# Designing a nanobody against a YolD-like protein

The target is a YolD-like family protein from a Clostridiaceae bacterium.

Target sequence: MKLERLITKGVQQNIPIEIQILLWNMQNKLRKQQKEINYLQVYRLEAIQKHLQLIEHTAEQPFYQMSYYCVVENAVTEKVYIIETDYHTKLVETMLLASEY

Starting nanobody, numbered sequentially along the chain: QVQLVESGGGLVQAGDSLRLSCAASGRTSRIHAIAWFRQAPGKEREFVAAIISNLGNIYYADSVRGRFTISKDNAKNTVNLRMNSLKSEDTAIYYCAAVNAPVNYESIKPEEVSYWGQGTQVTVSS

Here is the predicted structure of the unmutated complex.
């Protein structure tokens, strides 16, 4: 089964590429730690300072919680989801703003 | 990789109540929503009700709104459909369905369903 990754226009316009890469890396770490993951992965982004990003990653059933402080060029405050869709022949992860859900 | 098993069907009289259950097993963490469909003799499968896995939002077809209640039991990983004030027109095979993608949950189409249960017969005599 192939895994494809997409972003929405909202993410493209509002989430710096450096932070998008961080979120995909956190998603990769999740998949290494859990055999099954929930279809809805929640990433709360909080700009602590211009260059200091807090990222809180949570999910339900199975429970997951991880937080990171990262140095970035431009920190943002947003709520982002990564949603898994099972199309039988492929698995798609879509990164989107919570407001787009 | 998801199995859905319906139970609770049977023969009842008009005005009676009946409770259907759908037990989900396998990779249930991928399920966005569980829905109930029904198929009356000579008709196509039609949407009845849905419940969203994480958010818990509930949707009903107009024909059953106010009479049917969908709910879930996270501990048992089951979704229930309580059917009150049953009418002869409610006679159908009722199917549990799993949807693994974002869709318009107010009117889920059969082709948007990822996994179907085997169905349980509900017969309402007048």
């Amino acid at each position: 089964m192939k895994l494809e990754r997409l972003i929405t226009k909202g993410v493209q316009q509002n989430i710096p590429i450096e932070i998008q890469i961080l979120l995909w890396n956190m998603q990769n770490k999740l998949r290494k730690q859990q055999k099954e993951i929930n279809y809805l992965q929640v990433y709360r982004l909080e700009a602590i300072q211009k260059h200091l990003q807090l990222i809180e990653h949570t999910a339900e059933q199975p429970f997951y919680q991880m937080s990171y402080y990262c140095v970035v060029e431009n920190a943002v405050t947003e709520k982002v989801y990564i949603i898994e869709t099972d199309y039988h022949t492929k698995l798609v992860e879509t990164m989107l703003l919570a407001s787009e859900y | 990789q998801v199995q859905l098993v319906e139970s609770g069907g049977g023969l009842v009289q008009a005005g009676d109540s009946l409770r259907l259950s759908c037990a989900a097993s396998g990779r249930t963490s991928r399920i966005h929503a569980i829905a109930w469909f029904r198929q009356a003799p000579g008709k196509e499968r039609e949407f009845v009700a849905a419940i969203i896995s994480n958010l818990g939002n509930i949707y009903y077809a107009d024909s059953v709104r106010g009479r049917f209640t969908i709910s879930k039991d996270n501990a048992k990983n089951t979704v229930n459909l309580r059917m009150n004030s049953l009418k002869s027109e409610d006679t159908a095979i009722y199917y549990c369905a799993a949807v693994n993608a974002p869709v318009n949950y107010e009117s889920i189409k059969p082709e948007e369903v990822s996994y179907w249960g085997q169905g349980t017969q509900v017969t309402v005599s007048s």

All structures and binding outcomes here are computed predictions, and none has been measured.

## Candidate 1

Problem: What does S53Y, in the binder's CDR2, do to the starting design?

Solution: The candidate ranks lower. Ser53 rests against the target's Tyr39, but with tyrosine there the binder cannot be placed reliably. A rigid aromatic ring may be hard to fit here. The starting design remains the incumbent, the best so far.

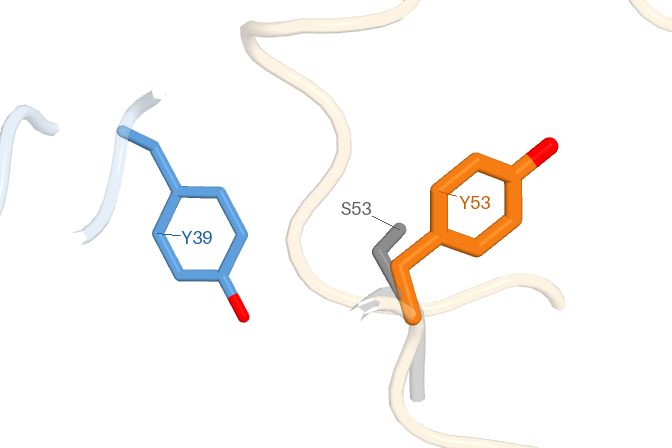
S53Y beside the target's Tyr39, with the old side chain gray, the new one orange and target residues blue. These views use one predicted model apiece and draw its polar contacts as dashes; the text follows the consensus of the predictions, so the two can differ.

## Candidate 2

Problem: How does H32F in CDR1 fare?

Solution: Computed binding goes down sharply. His32 lies against the target's Tyr39 and hydrogen-bonds to its Glu84 backbone. Phenylalanine keeps a ring but has no polar side-chain atoms, which may explain why no dependable complex emerges. Histidine stays.

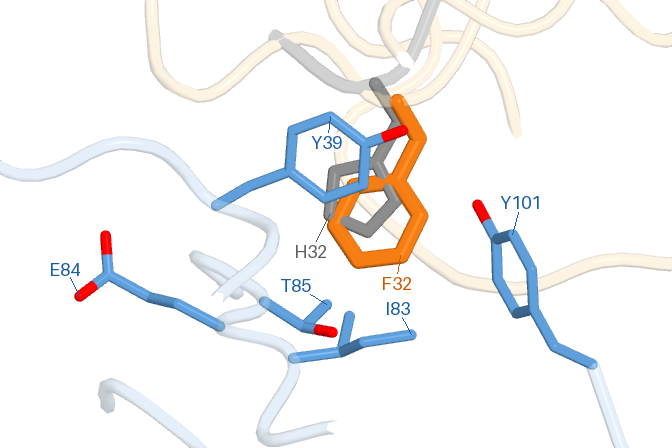
H32F with the target's Tyr39, Glu84 and Thr85.

## Candidate 3

Problem: What follows from G26E+S29L in CDR1 together with S53V in CDR2?

Solution: This candidate ranks far lower and is dropped. Gly26 has no lasting target contact, Ser29 hydrogen-bonds to the backbone of the target's Ile37 and Tyr39, and Ser53 touches that same tyrosine. Leucine removes the Ser29 hydroxyl, but with three mutations and an uncertain binding position, none can be singled out.

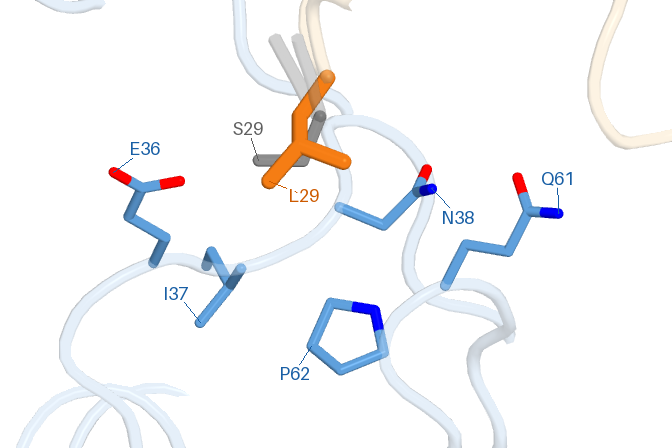
S29L near the target's Glu36, Ile37 and Pro62.

## Candidate 4

Problem: How does I31T+N54G+I58R, spanning CDR1 and CDR2, compare?

Solution: It ranks lower, so the incumbent stands. The binder's Ile31 and Ile58 make little or no target contact, whereas Asn54 hydrogen-bonds to the target's Asn38 and Tyr39 and lies against Leu40. The new complex is too uncertain to show which mutation matters.

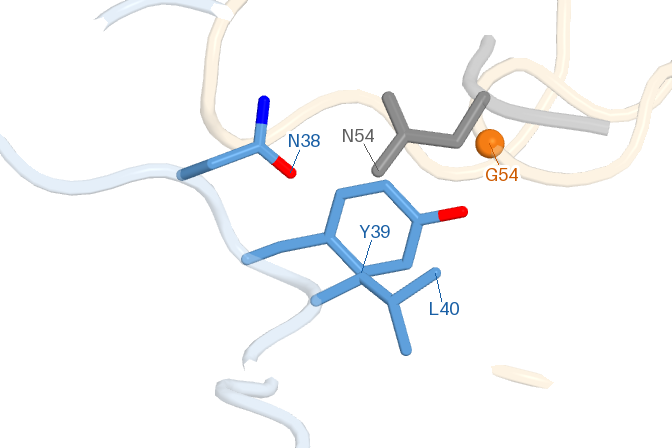
N54G with the target's Asn38, Tyr39 and Leu40.

## Candidate 5

Problem: What happens with S53M+N54G+L55I, three neighbors in CDR2?

Solution: Computed binding goes up, making this the incumbent. Met53 hydrogen-bonds through its backbone to the target's Tyr39, where serine simply touched it. Gly54 gives up the asparagine's hydrogen bonds. Ile55 reaches the target's Leu40, Tyr81 and Tyr101, whereas leucine met only Tyr101.

In CDR1, Ser29 gains a hydrogen bond to the target's Glu36, while Arg30 loses its packing against Glu84. A flexible glycine may help the loop settle onto a hydrophobic patch, though this candidate cannot divide the credit.

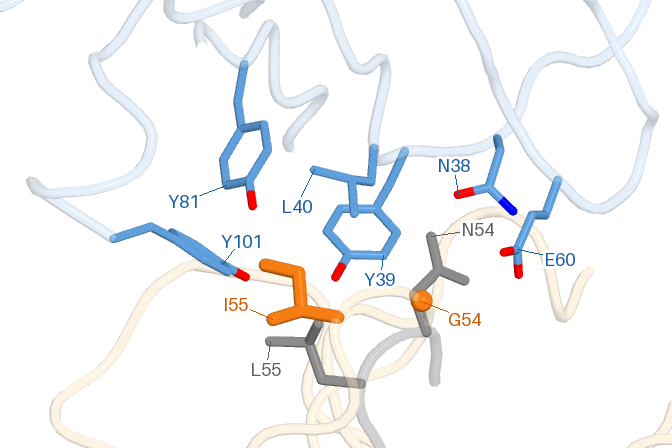
N54G and L55I with the target's Tyr39, Leu40, Tyr81 and Tyr101.

## Candidate 6

Problem: What is the effect of N100V in CDR3?

Solution: Computed binding holds about level. Asparagine and valine both only graze the target's Thr85 and Asp86, so polarity seems to matter little at this peripheral position. The incumbent keeps Asn100.

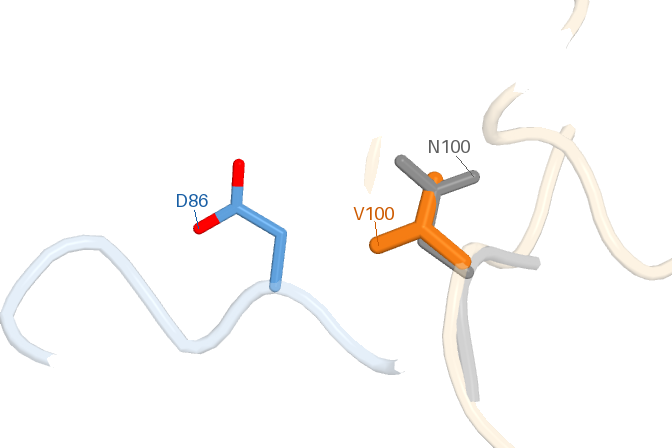
N100V near the target's Asp86.

## Candidate 7

Problem: Where does I52N in CDR2 rank?

Solution: It ranks higher and is carried forward. Ile52 leans on the target's Tyr101, while Asn52 hydrogen-bonds to both Tyr39 and Tyr101. Tyrosines offer polar hydroxyls as well as rings, and an amide appears to suit this pair. The binder's Met53 shifts its backbone bond from the target's Tyr39 to Asn38, and Ile55 loses contact with the target's Tyr81.

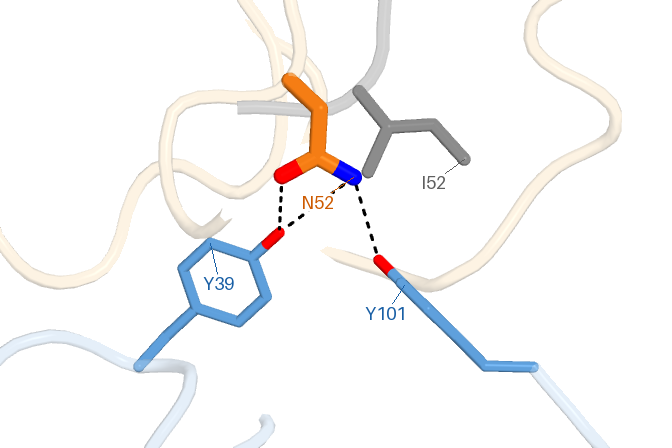
I52N with the target's Tyr39 and Tyr101.

## Candidate 8

Problem: What does N52L do at the same position?

Solution: Computed binding goes down steeply, and Asn52 stays. Leucine touches the target's Tyr101 but makes neither tyrosine hydrogen bond. Met53 also loses its bond to the target's Asn38, although framework Asn74 gains one to the target's Gln61. Since leucine and asparagine are similar in shape, the polar amide is probably what counts.

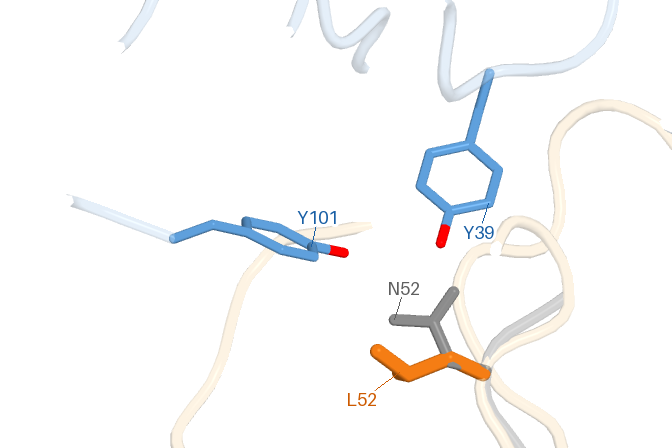
N52L with the target's Tyr39 and Tyr101.

## Candidate 9

Problem: How does the incumbent respond to H32R in CDR1?

Solution: The candidate ranks lower. Arginine still touches the target's Tyr39 and bonds to the Glu84 backbone, even adding a hydrogen bond to Thr85. However, the binder's backbone bond to Tyr39 disappears, and Arg30 leaves the target's Leu91. Histidine is retained, and the two substitutions suggest that this site prefers a compact, polar ring.

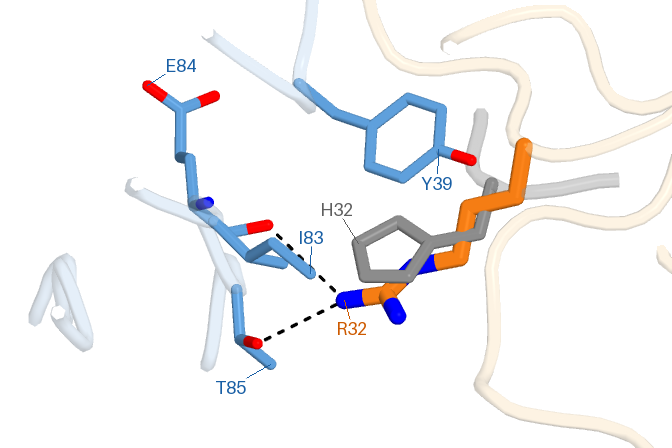
H32R with the target's Tyr39, Glu84 and Thr85.

## Candidate 10

Problem: What about I31K, next door in CDR1?

Solution: It ranks far lower and is discarded. Ile31 only brushes the target's Tyr39, yet lysine leaves the binder without a well-defined position. The contacts do not explain this; isoleucine may support the loop's own shape.

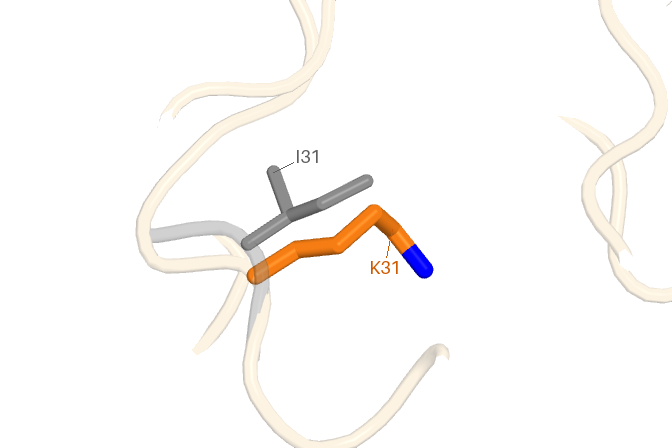
I31K, with no target residue close enough to be drawn.

## Candidate 11

Problem: How does I55A in CDR2 perform?

Solution: Computed binding goes down by a wide margin. Ile55 nestles against the target's Leu40 and Tyr101, whereas alanine just skims Tyr39 and Leu40. Met53 also loses its bond to the target's Asn38. A methyl group seems too small to cover this hydrophobic patch, and isoleucine stays.

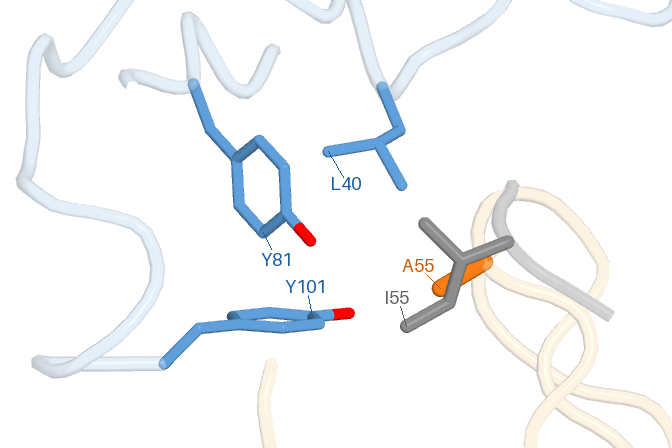
I55A with the target's Leu40, Tyr81 and Tyr101.

## Candidate 12

Problem: What comes of N52L+M53S in CDR2 combined with A101I in CDR3?

Solution: The combination ranks far lower and is set aside. In the incumbent, Asn52 bonds to the target's Tyr39 and Tyr101, Met53 bonds to its Asn38, and the binder's Ala101 grazes its Thr85. The candidate gives no trustworthy complex. N52L is very costly alone and could account for the drop, leaving the other mutations unjudged.

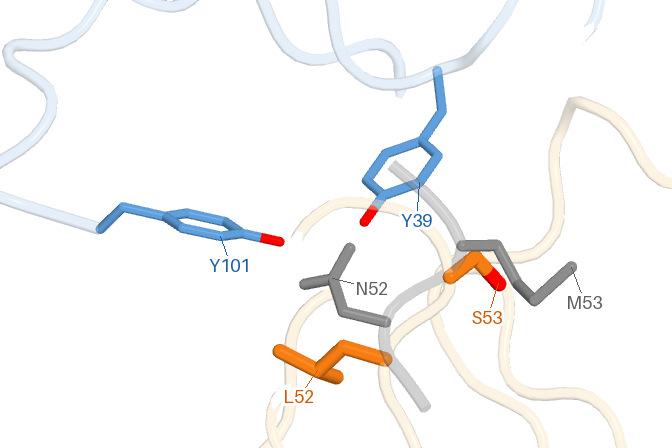
N52L and M53S with the target's Tyr39 and Tyr101.

## Candidate 13

Problem: How does R30Y+G54V+N100L, one mutation per CDR, turn out?

Solution: Computed binding goes down heavily, and the incumbent is unchanged. Arg30 forms salt bridges with the target's Glu84 and Asp86 and lies against Leu91, while the binder's Gly54 and Asn100 make only light contact. Losing the positive charge is a plausible cause, as is crowding by Val54, but the unresolved complex cannot distinguish them.

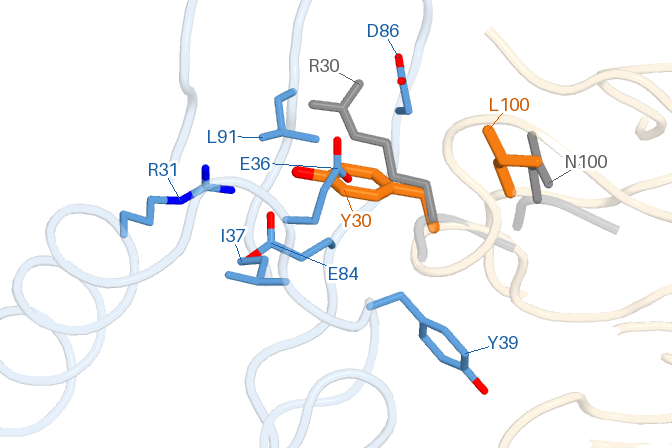
R30Y and N100L with the target's Glu84, Asp86 and Leu91.

## Candidate 14

Problem: What does S29T in CDR1 do?

Solution: This candidate ranks higher and becomes the incumbent. Threonine keeps serine's hydrogen bond to the target's Glu36 and its backbone pairing with Tyr39. The bond to the Ile37 backbone goes, but close contacts with Glu36 and Pro62 appear. The extra methyl group probably fills space while the hydroxyl preserves a polar anchor.

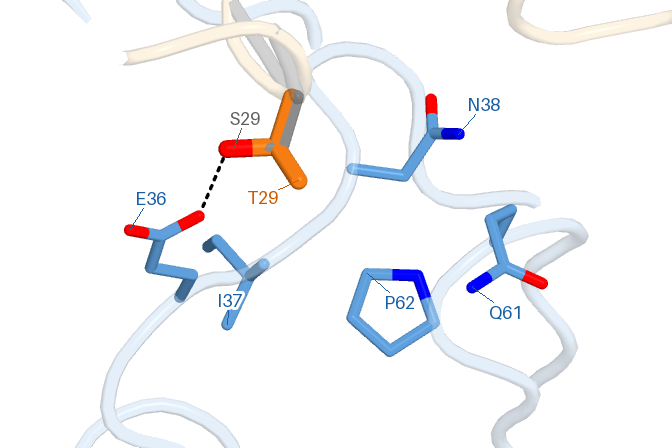
S29T with the target's Glu36, Ile37 and Pro62.

## Candidate 15

Problem: What happens when G54N restores the original CDR2 residue?

Solution: Computed binding goes down sharply, so glycine stays. Asn54 hydrogen-bonds to the target's Asn38 and Tyr39 and touches Leu40, all of which glycine merely skirts. The binder's Tyr115 also meets the target's His88.

However, Thr29 loses its bond to the target's Glu36 and its contact with Pro62, and His32 loses its backbone bond to the target's Tyr39. Local gains in CDR2 appear to come at the expense of CDR1's fit.

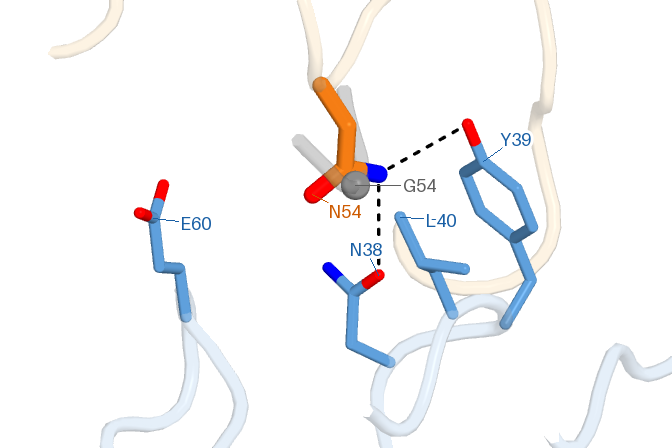
G54N with the target's Asn38, Tyr39, Leu40 and Glu60.

## Candidate 16

Problem: How does Y105L in CDR3 compare?

Solution: It ranks far lower, and Tyr105 is kept. The tyrosine hydrogen-bonds to the target's Tyr101, while leucine makes no lasting contact. The binder's Gly54 and Pro102 gain contacts, but Thr29, Arg30 and Met53 lose theirs with the target's Pro62, Leu91 and Asn38, respectively. Such scattered changes suggest that the tyrosine helps position the binder as a whole.

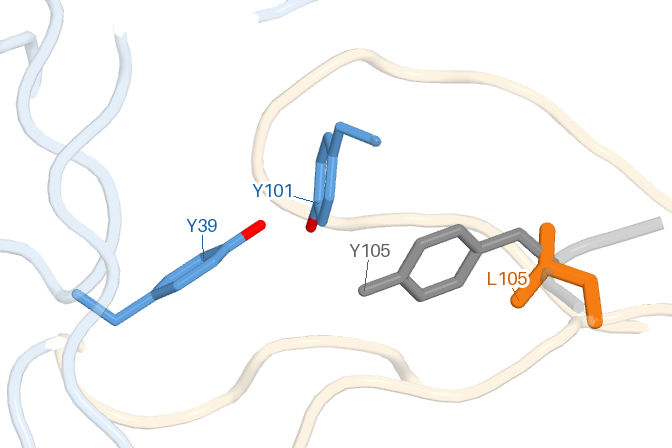
Y105L with the target's Tyr39 and Tyr101.

## Candidate 17

Problem: What is the result of Y115P in CDR3?

Solution: Computed binding goes up, and the mutation is kept. Tyr115 only brushes the target's His88, and proline has no persistent target contact. The binder's Tyr105 even loses its bond to the target's Tyr101, so that bond alone is unlikely to explain candidate 16. The contacts do not account for the gain, though proline may usefully stiffen the loop.

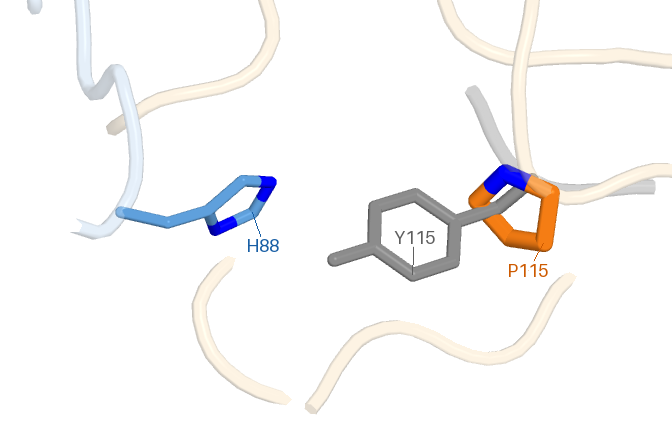
Y115P near the target's His88.

## The final design

The best design overall is candidate 17, which carries S29T+I52N+S53M+N54G+L55I+Y115P. It ranks far higher than the start, and its interface is predicted with confidence.

Final sequence: QVQLVESGGGLVQAGDSLRLSCAASGRTTRIHAIAWFRQAPGKEREFVAAINMGIGNIYYADSVRGRFTISKDNAKNTVNLRMNSLKSEDTAIYYCAAVNAPVNYESIKPEEVSPWGQGTQVTVSS

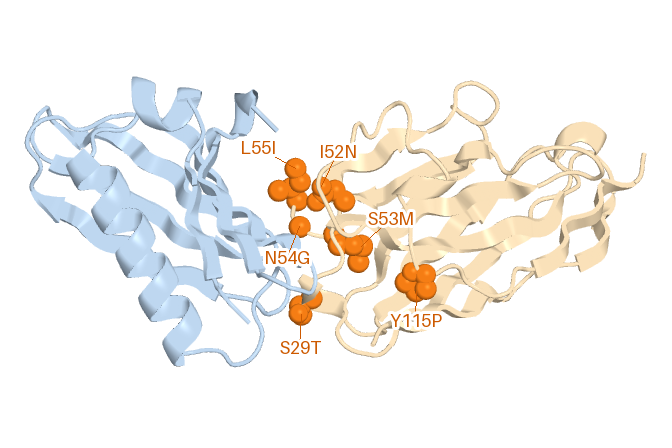
The final complex, with the target pale blue, the binder pale orange and side chains that differ from the start as orange spheres.

## What this target wants

The predictions favor a binder whose CDR1 and CDR2 meet around the target's Tyr39. In CDR1, they favor threonine at 29, whose small polar side chain reaches the target's Glu36 and Pro62, and histidine at 32, bridging the target's Tyr39 and Glu84 backbone. Positive charges match the acidic surface: Arg27 pairs with the target's Glu36, Arg30 with its Glu84 and Asp86, and framework Lys72 with its Glu60. Framework Asn74 bonds to the target's Gln61. None of these last four binder residues is tested alone.

In CDR2, the predictions favor an amide at 52 for the target's two tyrosines, Tyr39 and Tyr101, glycine at 54, and a substantial hydrophobic side chain at 55 against the target's Leu40, Tyr81 and Tyr101. Met53 is retained without separate evidence of benefit. In CDR3, they favor tyrosine at 105 and proline at 115, despite little direct contact.

In the binder, the predictions argue against lysine at 31, phenylalanine or arginine at 32, hydrophobic residues at 52, tyrosine at 53, asparagine at 54, alanine at 55 and leucine at 105. They also caution against adding a local hydrogen bond at the cost of anchors elsewhere.